Client: The target is a DUF982 domain-containing protein from Ensifer: MVESWNKCVIISLPELDGAQIVWTPNKATVLLGENWPAASGVAYFDAVDKCSDAMVGTYPWEQVRVAFIAAIAEAKVTRLR

The starting design is an antibody Fv: VH: EVQLQESGPSLVKPSQTLSLTCSVTGDSLMLVVVSWIRKFPGNKLEYMGYIKQNGNAGYHPSLKSRISITRDTSKNQYYLQLNSVTTEDTATYYCASNVLSVWGAGTTVTVSS VL: DIVLTQSPATLSVTPGDSVSLSCRASQSVLIYLHWYQQKSHESPRLLIKYANELLSGIPSRFSGSGSGTDFTLSINSVETEDFGMYFCQQTLQVPWTFGGGTKLEIK

In silico complex, binder last:
């Protein structure tokens, strides 16, 4: 059985075609590293840290979702849901 | 678990370019950002800059004119280049993962004639 | 840049003493303040992140407190393996900056 957030986060990134549907810290980690806008502030690095902790089981997955949304807002990434 | 190790010359002459390599081994699934940090004689630490997996880098403003951080995704290696070095660049250089959670062993570089 | 000032520069103690190390920021860093230990001939080791979150595997005698501009690292009953350098670091604003360090040494 695959674990996921209770609600996904849906975003649009300039480098990628189509909406990105994010259910997990794992997918969030990939987007933060591979496809995130160049400017990065405190919310970006907080999300990176919390995703890492969640993937090794030391941080609650739903709170990672909150940190990821903050990084989206900081970077002014279009959030569709 | 990720492991990092720095390599490069231990002695560089003034006005030359310092080039270092950070080699990453182990499980790098969680590796998002690699940073370079240096420690001067006298125990002062300086954050030099970082690079994301997509190649986007950010630099300390005082170094921006002479620093370059790059990577080779096929080799899982990250590179520091510091141009026009002086004796004031003598330091131990470290690479570190993400929010500096895992550090390499460090490599000491002396800049001297 | 955000300047972090650590005091005292050197703290001489006997094993068993309890100590507090200070880190003060030139402007608020909220809770984005982290503590590192560096022993002789070793790399820095992250002890505490976000002012008060103790990393897994770090002894419970270490604790952190504070927010904004004033932060404290406390060691309850210092052990011989605790001697070395301690640095604070802020991650609110790039470039990230470190304090000048506190050397914890045997009296």
């Amino acid at each position: 059985m695959v674990e996921s957030w209770n609600k996904c986060v849906i975003i649009s990134l300039p480098e990628l075609d189509g909406a990105q549907i994010v259910w997990t810290p794992n997918k969030a980690t990939v987007l933060l590293g591979e496809n995130w806008p160049a400017a990065s502030g405190v919310a970006y690095f907080d999300a990176v840290d919390k995703c890492s902790d969640a993937m090794v089981g030391t941080y609650p997955w739903e709170q990672v979702r909150v940190a990821f949304i903050a990084a989206i807002a900081e970077a002014k990434v279009t959030r569709l849901r | 678990e990720v492991q990092l190790q720095e390599s490069g010359p231990s002695l560089v002459k003034p006005s030359q370019t310092l080039s270092l390599t950070c080699s990453v081994t182990g499980d790098s699934l969680m590796l998002v950002v690699v940073s370079w940090i240096r420690k001067f004689p006298g125990n002062k630490l300086e954050y030099m800059g970082y690079i994301k997996q997509n190649g986007n880098a950010g630099y300390h403003p005082s170094l921006k004119s002479r620093i370059s951080i790059t990577r080779d995704t096929s080799k899982n290696q990250y590179y520091l280049q510091l141009n026009s070095v002086t004796t004031e660049d003598t330091a131990t250089y470290y690479c570190a993962s993400n929010v500096l959670s895992v550090w390499g062993a460090g490599t000491t570089v002396t800049v001297s004639s | 840049d955000i300047v972090l000032t650590q005091s005292p520069a050197t703290l001489s103690v006997t094993p068993g003493d309890s100590v507090s190390l200070s880190c003060r920021a030139s402007q608020s860093v909220l809770i984005y303040l982290h503590w590192y230990q560096q022993k002789s001939h070793e790399s820095p080791r992250l002890l505490i992140k976000y002012a008060n979150e103790l990393l897994s595997g770090i002894p419970s005698r270490f604790s952190g407190s504070g927010s904004g501009t004033d932060f404290t690292l406390s060691i309850n009953s210092v052990e011989t393996e605790d001697f070395g350098m301690y640095f604070c670091q802020q991650t609110l604003q790039v470039p990230w900056t470190f304090g000048g360090g506190t050397k914890l040494e045997i009296k």

How does it sit?

Consultant: Every structure and outcome here comes from computational prediction, not from an assay. Numbering is sequential along each chain; HC and LC mark the antibody's heavy and light chains, and unmarked residues are the target's.

The site is mostly helical. HC V32, HC V33, HC V99 and LC W96 cover a hydrophobic patch of L32, Y44, F45 and V48. HC CDR2 hydrogen-bonds along the stretch from G33 to S40, while LC K49 and LC Y50 meet the acidic D46, D49 and D53.

Client: HC M30 rests on S52, M55 and V56; HC N54 touches E34 and bonds to the G33 and W36 backbones. Is HC M30N + HC N54W neutral for binding?

Consultant: No, it's predicted to be detrimental. HC N30 hydrogen-bonds to S52 but leaves V56, HC W54 trades the W36 bond for one to E34, and HC Q53 loses G33. The bulky tryptophan may unsettle its loop.

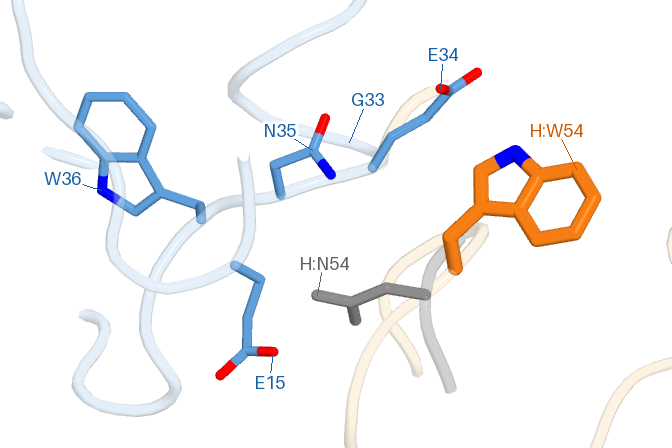
HC N54W near G33, E34 and W36, with the old side chain gray, the new one orange and target residues blue. Dashes in these pictures mark polar contacts in a single prediction; the text follows the consensus of the predictions, so the two can differ.

Client: HC L29 grazes T29, and LC Y50 hydrogen-bonds to D46 and D49. Should HC L29V + LC Y50L be avoided?

Consultant: Yes, predicted binding drops sharply. No reliable pose emerges, so contacts can't explain it, though leucine has no hydroxyl to offer the aspartates.

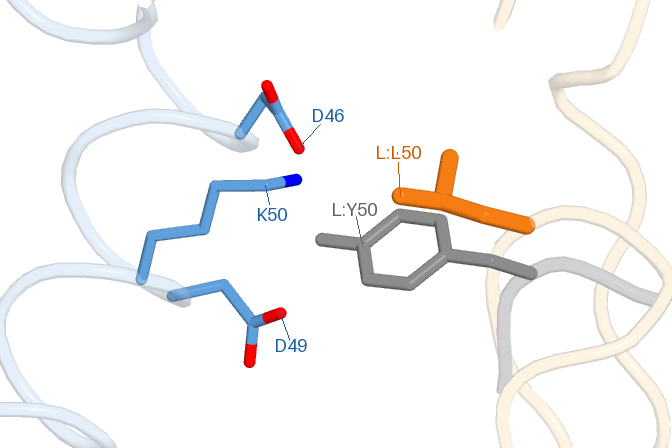
LC Y50L beside D46, D49 and K50.

Client: HC K52 touches Y44 and bonds to S40 and the P37 and A38 backbones; HC V99 lies against F45 and D49. Does HC K52Q + HC V99M lose affinity?

Consultant: No, it gains predicted affinity and becomes the working design. HC Q52 exchanges those bonds for one to Y44, and HC M99 keeps valine's partners. Methionine may fill the space better, but either swap could be responsible.

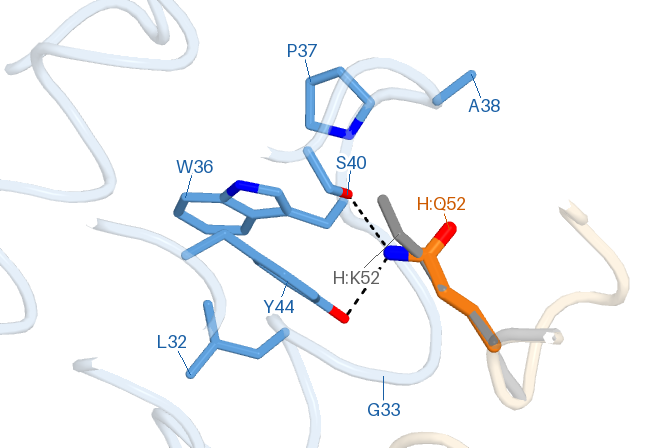
HC K52Q among P37, A38, S40 and Y44.

Client: HC V32 contacts L32 and V48, LC Y50 now bonds only to D46, and LC W96 leans on F45. Is HC V32L + LC Y50N + LC W96R a neutral change?

Consultant: No, it's predicted to be very detrimental. HC L32 shifts from the target's L32 to T29, LC N50 only skims the aspartates, and LC R96 stays on F45. The lost D46 bond and a charge beside a hydrophobic ring could both hurt.

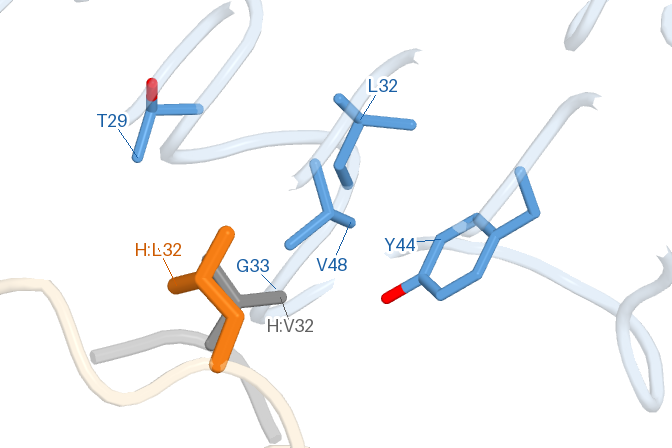
HC V32L with the target's T29, L32 and V48.

Client: HC Q53 touches G33 and E34, with a backbone bond to G33; LC Y32 touches V42. Should HC Q53Y + LC Y32I be avoided?

Consultant: Yes, modelled binding falls steeply. Both keep their neighbours, but the backbone bond goes, as does LC K49's packing against D49. Losing these with nothing in return may be the cost.

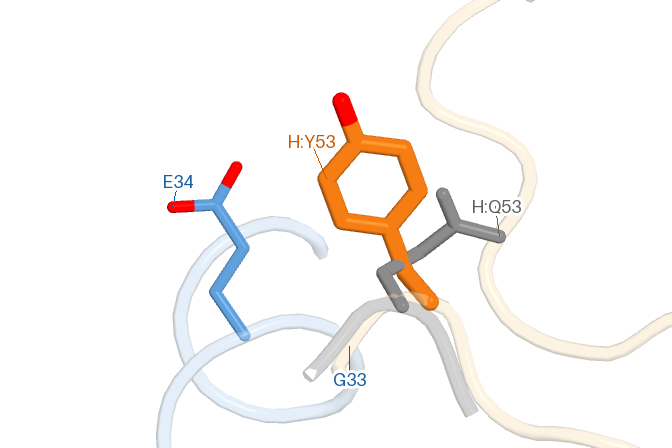
HC Q53Y next to G33 and E34.

Client: HC L29 brushes T29, HC V32 meets L32 and V48, and HC N54 holds G33, E34 and W36. Does HC L29V + HC V32W + HC N54R lose affinity?

Consultant: Yes, much predicted affinity is lost. HC V29 makes no lasting contact, and HC W32 leaves L32 for T29 and G33. HC R54 gains a salt bridge to E15, but it and HC Q53 release G33 and E34. The larger side chains probably displace HC CDR2.

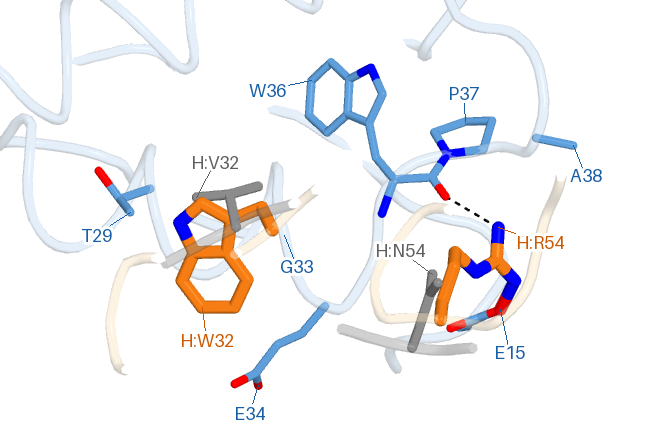
HC N54R and HC V32W around E15, T29, G33 and W36.

Client: HC M30 covers S52, M55 and V56, while LC V94 has no consistent partner. Is HC M30T + LC V94L neutral?

Consultant: No, it's predicted to be beneficial, and both swaps join the working design. HC T30 keeps S52 and M55, and LC L94 just reaches S40. HC Y50 and HC M99 slip off F45, so the contacts don't explain the gain.

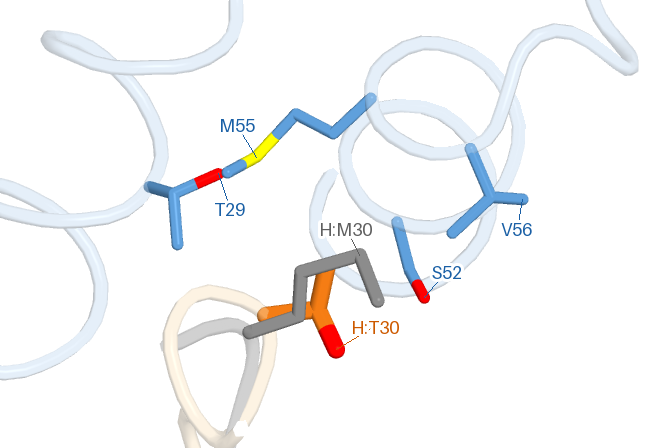
HC M30T beside S52, M55 and V56.

Client: HC Y50 now grazes A39, and HC N98 sits against V48. Should HC Y50L + HC N98L be avoided?

Consultant: Yes, computed binding drops heavily. Both leucines reach F45, but HC V33 loses Y44 and F45, and HC V32 loses L32. They seem to crowd out existing packing.

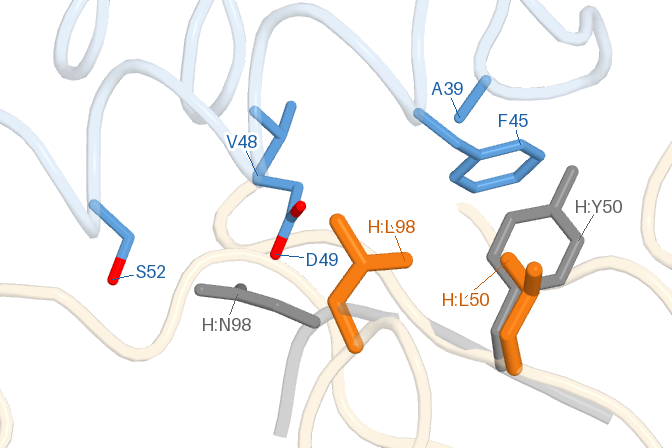
HC N98L and HC Y50L near A39, F45 and V48.

Client: With HC Y50 lightly touching A39 and LC L94 skimming S40, does HC Y50D + LC L94I lose affinity?

Consultant: Yes, predicted affinity is lost. LC I94 still skims S40, and HC D50 brushes F45. A carboxylate probably suits this hydrophobic spot on an acidic face poorly.

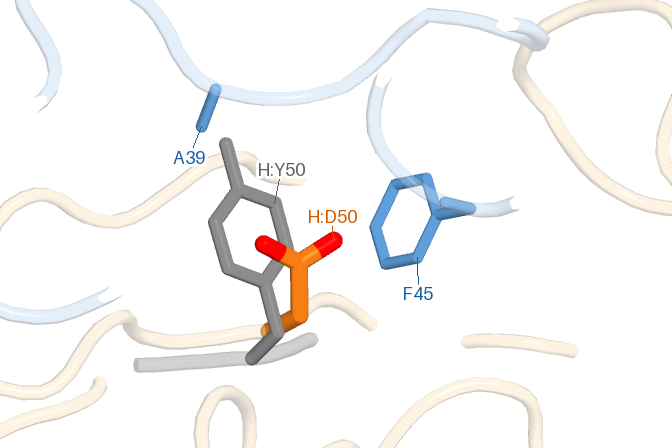
HC Y50D with A39 and F45.

Client: HC V33 lies against Y44 and F45, and LC Y32 against V42. Is HC V33A + LC Y32F neutral for binding?

Consultant: No, it's predicted to be severely detrimental. This trial gives no dependable pose to inspect. Alanine may be too small to cover the aromatic pair, though the missing tyrosine hydroxyl could also matter.

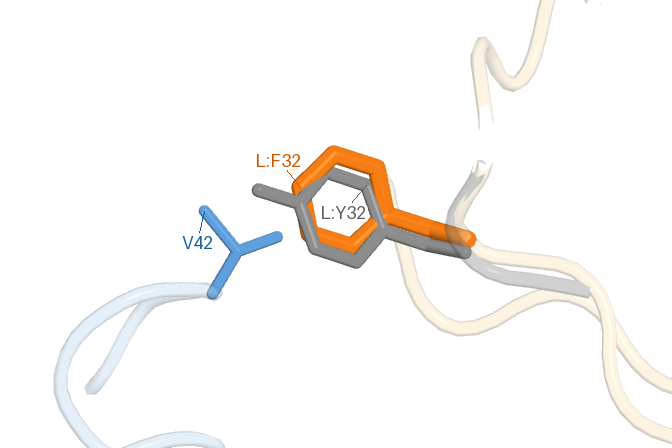
LC Y32F near V42, with the variant laid onto the earlier design's pose.

Client: HC T30 contacts S52 and M55, LC Y50 bonds to D46, and LC L94 grazes S40. Should HC T30F + LC Y50A + LC L94F be avoided?

Consultant: Yes, expected binding drops. HC F30 keeps only M55, LC A50 loses touch with the target, and LC F94 settles on S40. The added packing apparently can't repay the losses at D46 and S52.

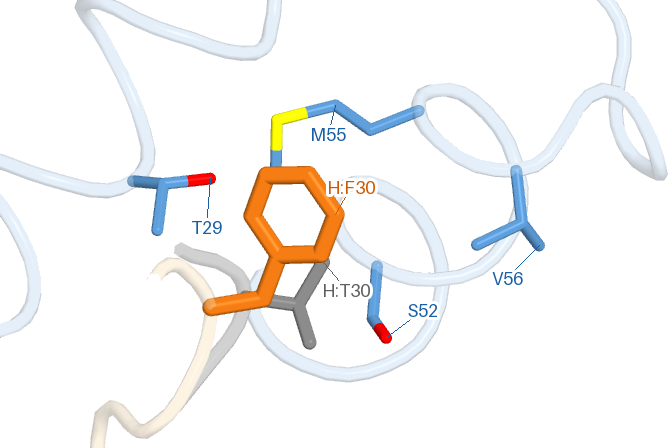
HC T30F by S52, M55 and V56.

Client: HC Q52 bonds to Y44, HC Q53 holds G33 and E34, and LC E53 has no regular contact. Does HC Q52P + HC Q53R + LC E53T lose affinity?

Consultant: No, it gains predicted affinity, and the working design takes all three. HC P52 only brushes the target, and LC T53 stays clear. HC R53 gives up the G33 backbone bond but forms a salt bridge with E34. HC Y50 and HC M99 regain F45, and LC Y50 regains D49. Adding a positive charge and removing a negative one plausibly suits this acidic surface, though no swap is isolated.

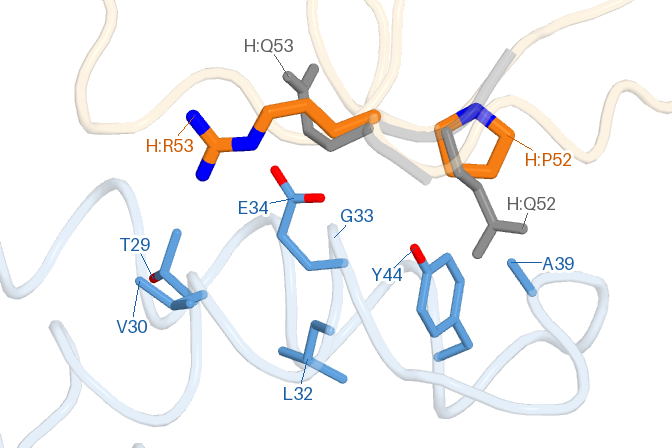
HC Q52P and HC Q53R facing G33, E34, A39 and Y44.

Client: HC V32 rests on L32 and V48; HC P52 skims G33, A39 and Y44. Is HC V32P + HC P52L a neutral change?

Consultant: No, it's computed to be detrimental. HC L52 presses on Y44, but HC P32 trades L32 for T29, HC T30 loses S52, and HC Y50 loses F45. Leucine and tryptophan at HC 32 make the same trade, suggesting valine's shape matters.

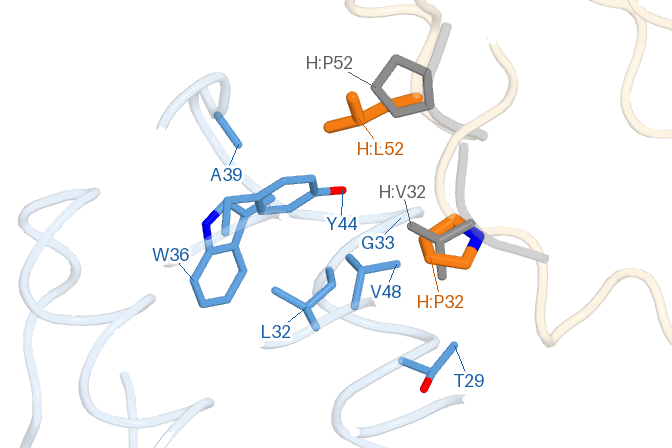
HC V32P and HC P52L among the target's T29, L32, Y44 and V48.

Client: HC L29 brushes T29 and M55, and LC Y32 contacts V42. Should HC L29H + LC Y32K be avoided?

Consultant: Not necessarily; it's predicted to be about neutral, and the working design stays unchanged. HC H29 rests on M55. LC K32 keeps V42 and adds a salt bridge to D46, while LC Y50 loses its D49 bond. These changes may cancel.

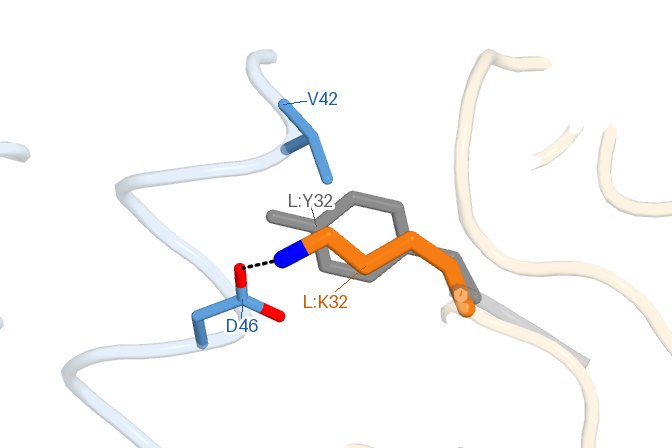
LC Y32K beside V42 and D46.

Client: HC L29 grazes T29 and M55, HC Y50 bonds to the A39 backbone and touches F45, and LC Y50 bonds to D46 and D49. Does HC L29F + HC Y50G + LC Y50F lose affinity?

Consultant: Yes, the predicted loss is large. HC F29 leans on M55, but HC G50 holds nothing and LC F50 scarcely meets the aspartates. Losing both tyrosines' hydrogen bonds is a likely cause.

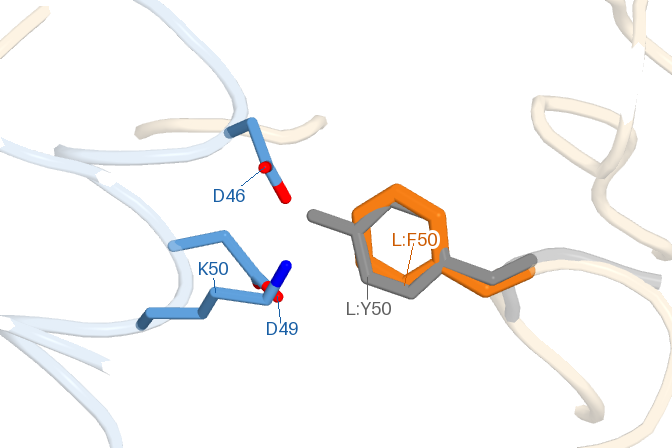
LC Y50F near D46, D49 and K50.

Client: HC R53 has its salt bridge to E34, and LC Y50 its bonds to D46 and D49. Is HC R53S + LC Y50F neutral?

Consultant: No, it's predicted to be detrimental. HC S53 touches G33 and E34 without the bridge, LC F50 can't make the hydrogen bonds, and HC V33 loses Y44. These acids seem to need polar partners that reach them.

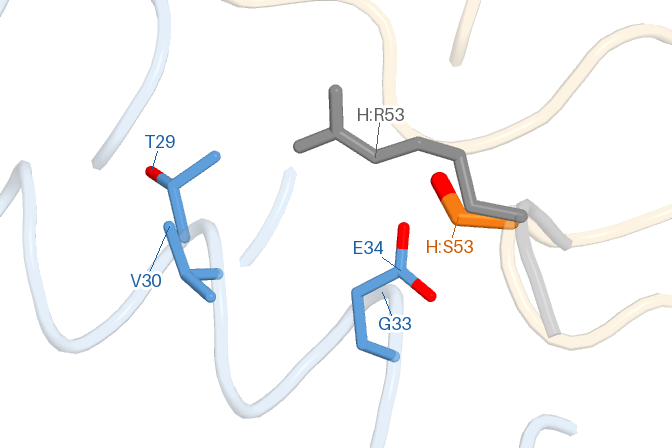
HC R53S alongside G33 and E34.

Client: Which design is best overall?

Consultant: The working design with HC M30T + HC K52P + HC Q53R + HC V99M + LC E53T + LC V94L. It has a confidently modelled interface and is predicted to bind far better than the start: VH: EVQLQESGPSLVKPSQTLSLTCSVTGDSLTLVVVSWIRKFPGNKLEYMGYIPRNGNAGYHPSLKSRISITRDTSKNQYYLQLNSVTTEDTATYYCASNMLSVWGAGTTVTVSS VL: DIVLTQSPATLSVTPGDSVSLSCRASQSVLIYLHWYQQKSHESPRLLIKYANTLLSGIPSRFSGSGSGTDFTLSINSVETEDFGMYFCQQTLQLPWTFGGGTKLEIK

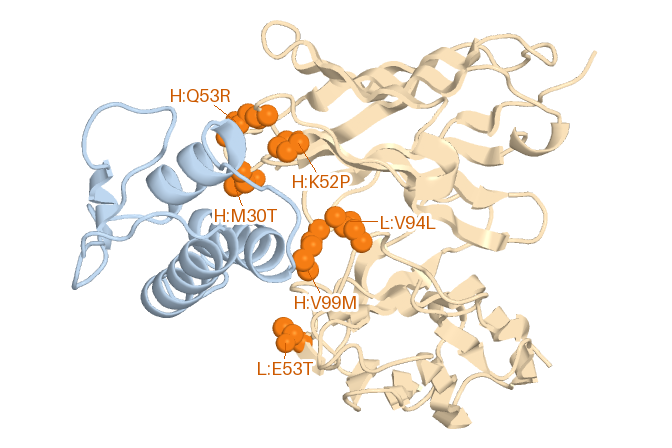
The whole final complex, target pale blue and binder pale orange, with side chains that differ from the start as orange spheres.

Client: What does this target want from a binder?

Consultant: Every trial combines swaps, so individual preferences are inferred. The predictions favor closely fitted hydrophobic cover: compact valines at HC 32 and HC 33 over L32, V48, Y44 and F45, with HC Y50, HC M99 and LC W96 around F45. They favor positive charges and hydrogen-bond donors at the acids: HC R53 for E34, LC K49 for D49 and D53, and LC Y50's hydroxyl for D46 and D49. At the edges, small HC T30 suits S52 and M55, and HC N54 holds the G33 backbone.

They disfavor replacing either chain's Y50, reshaping HC V32, shrinking HC V33, or putting bulk at HC 54. A new contact, even a salt bridge, seems to help little when it displaces the packing around it.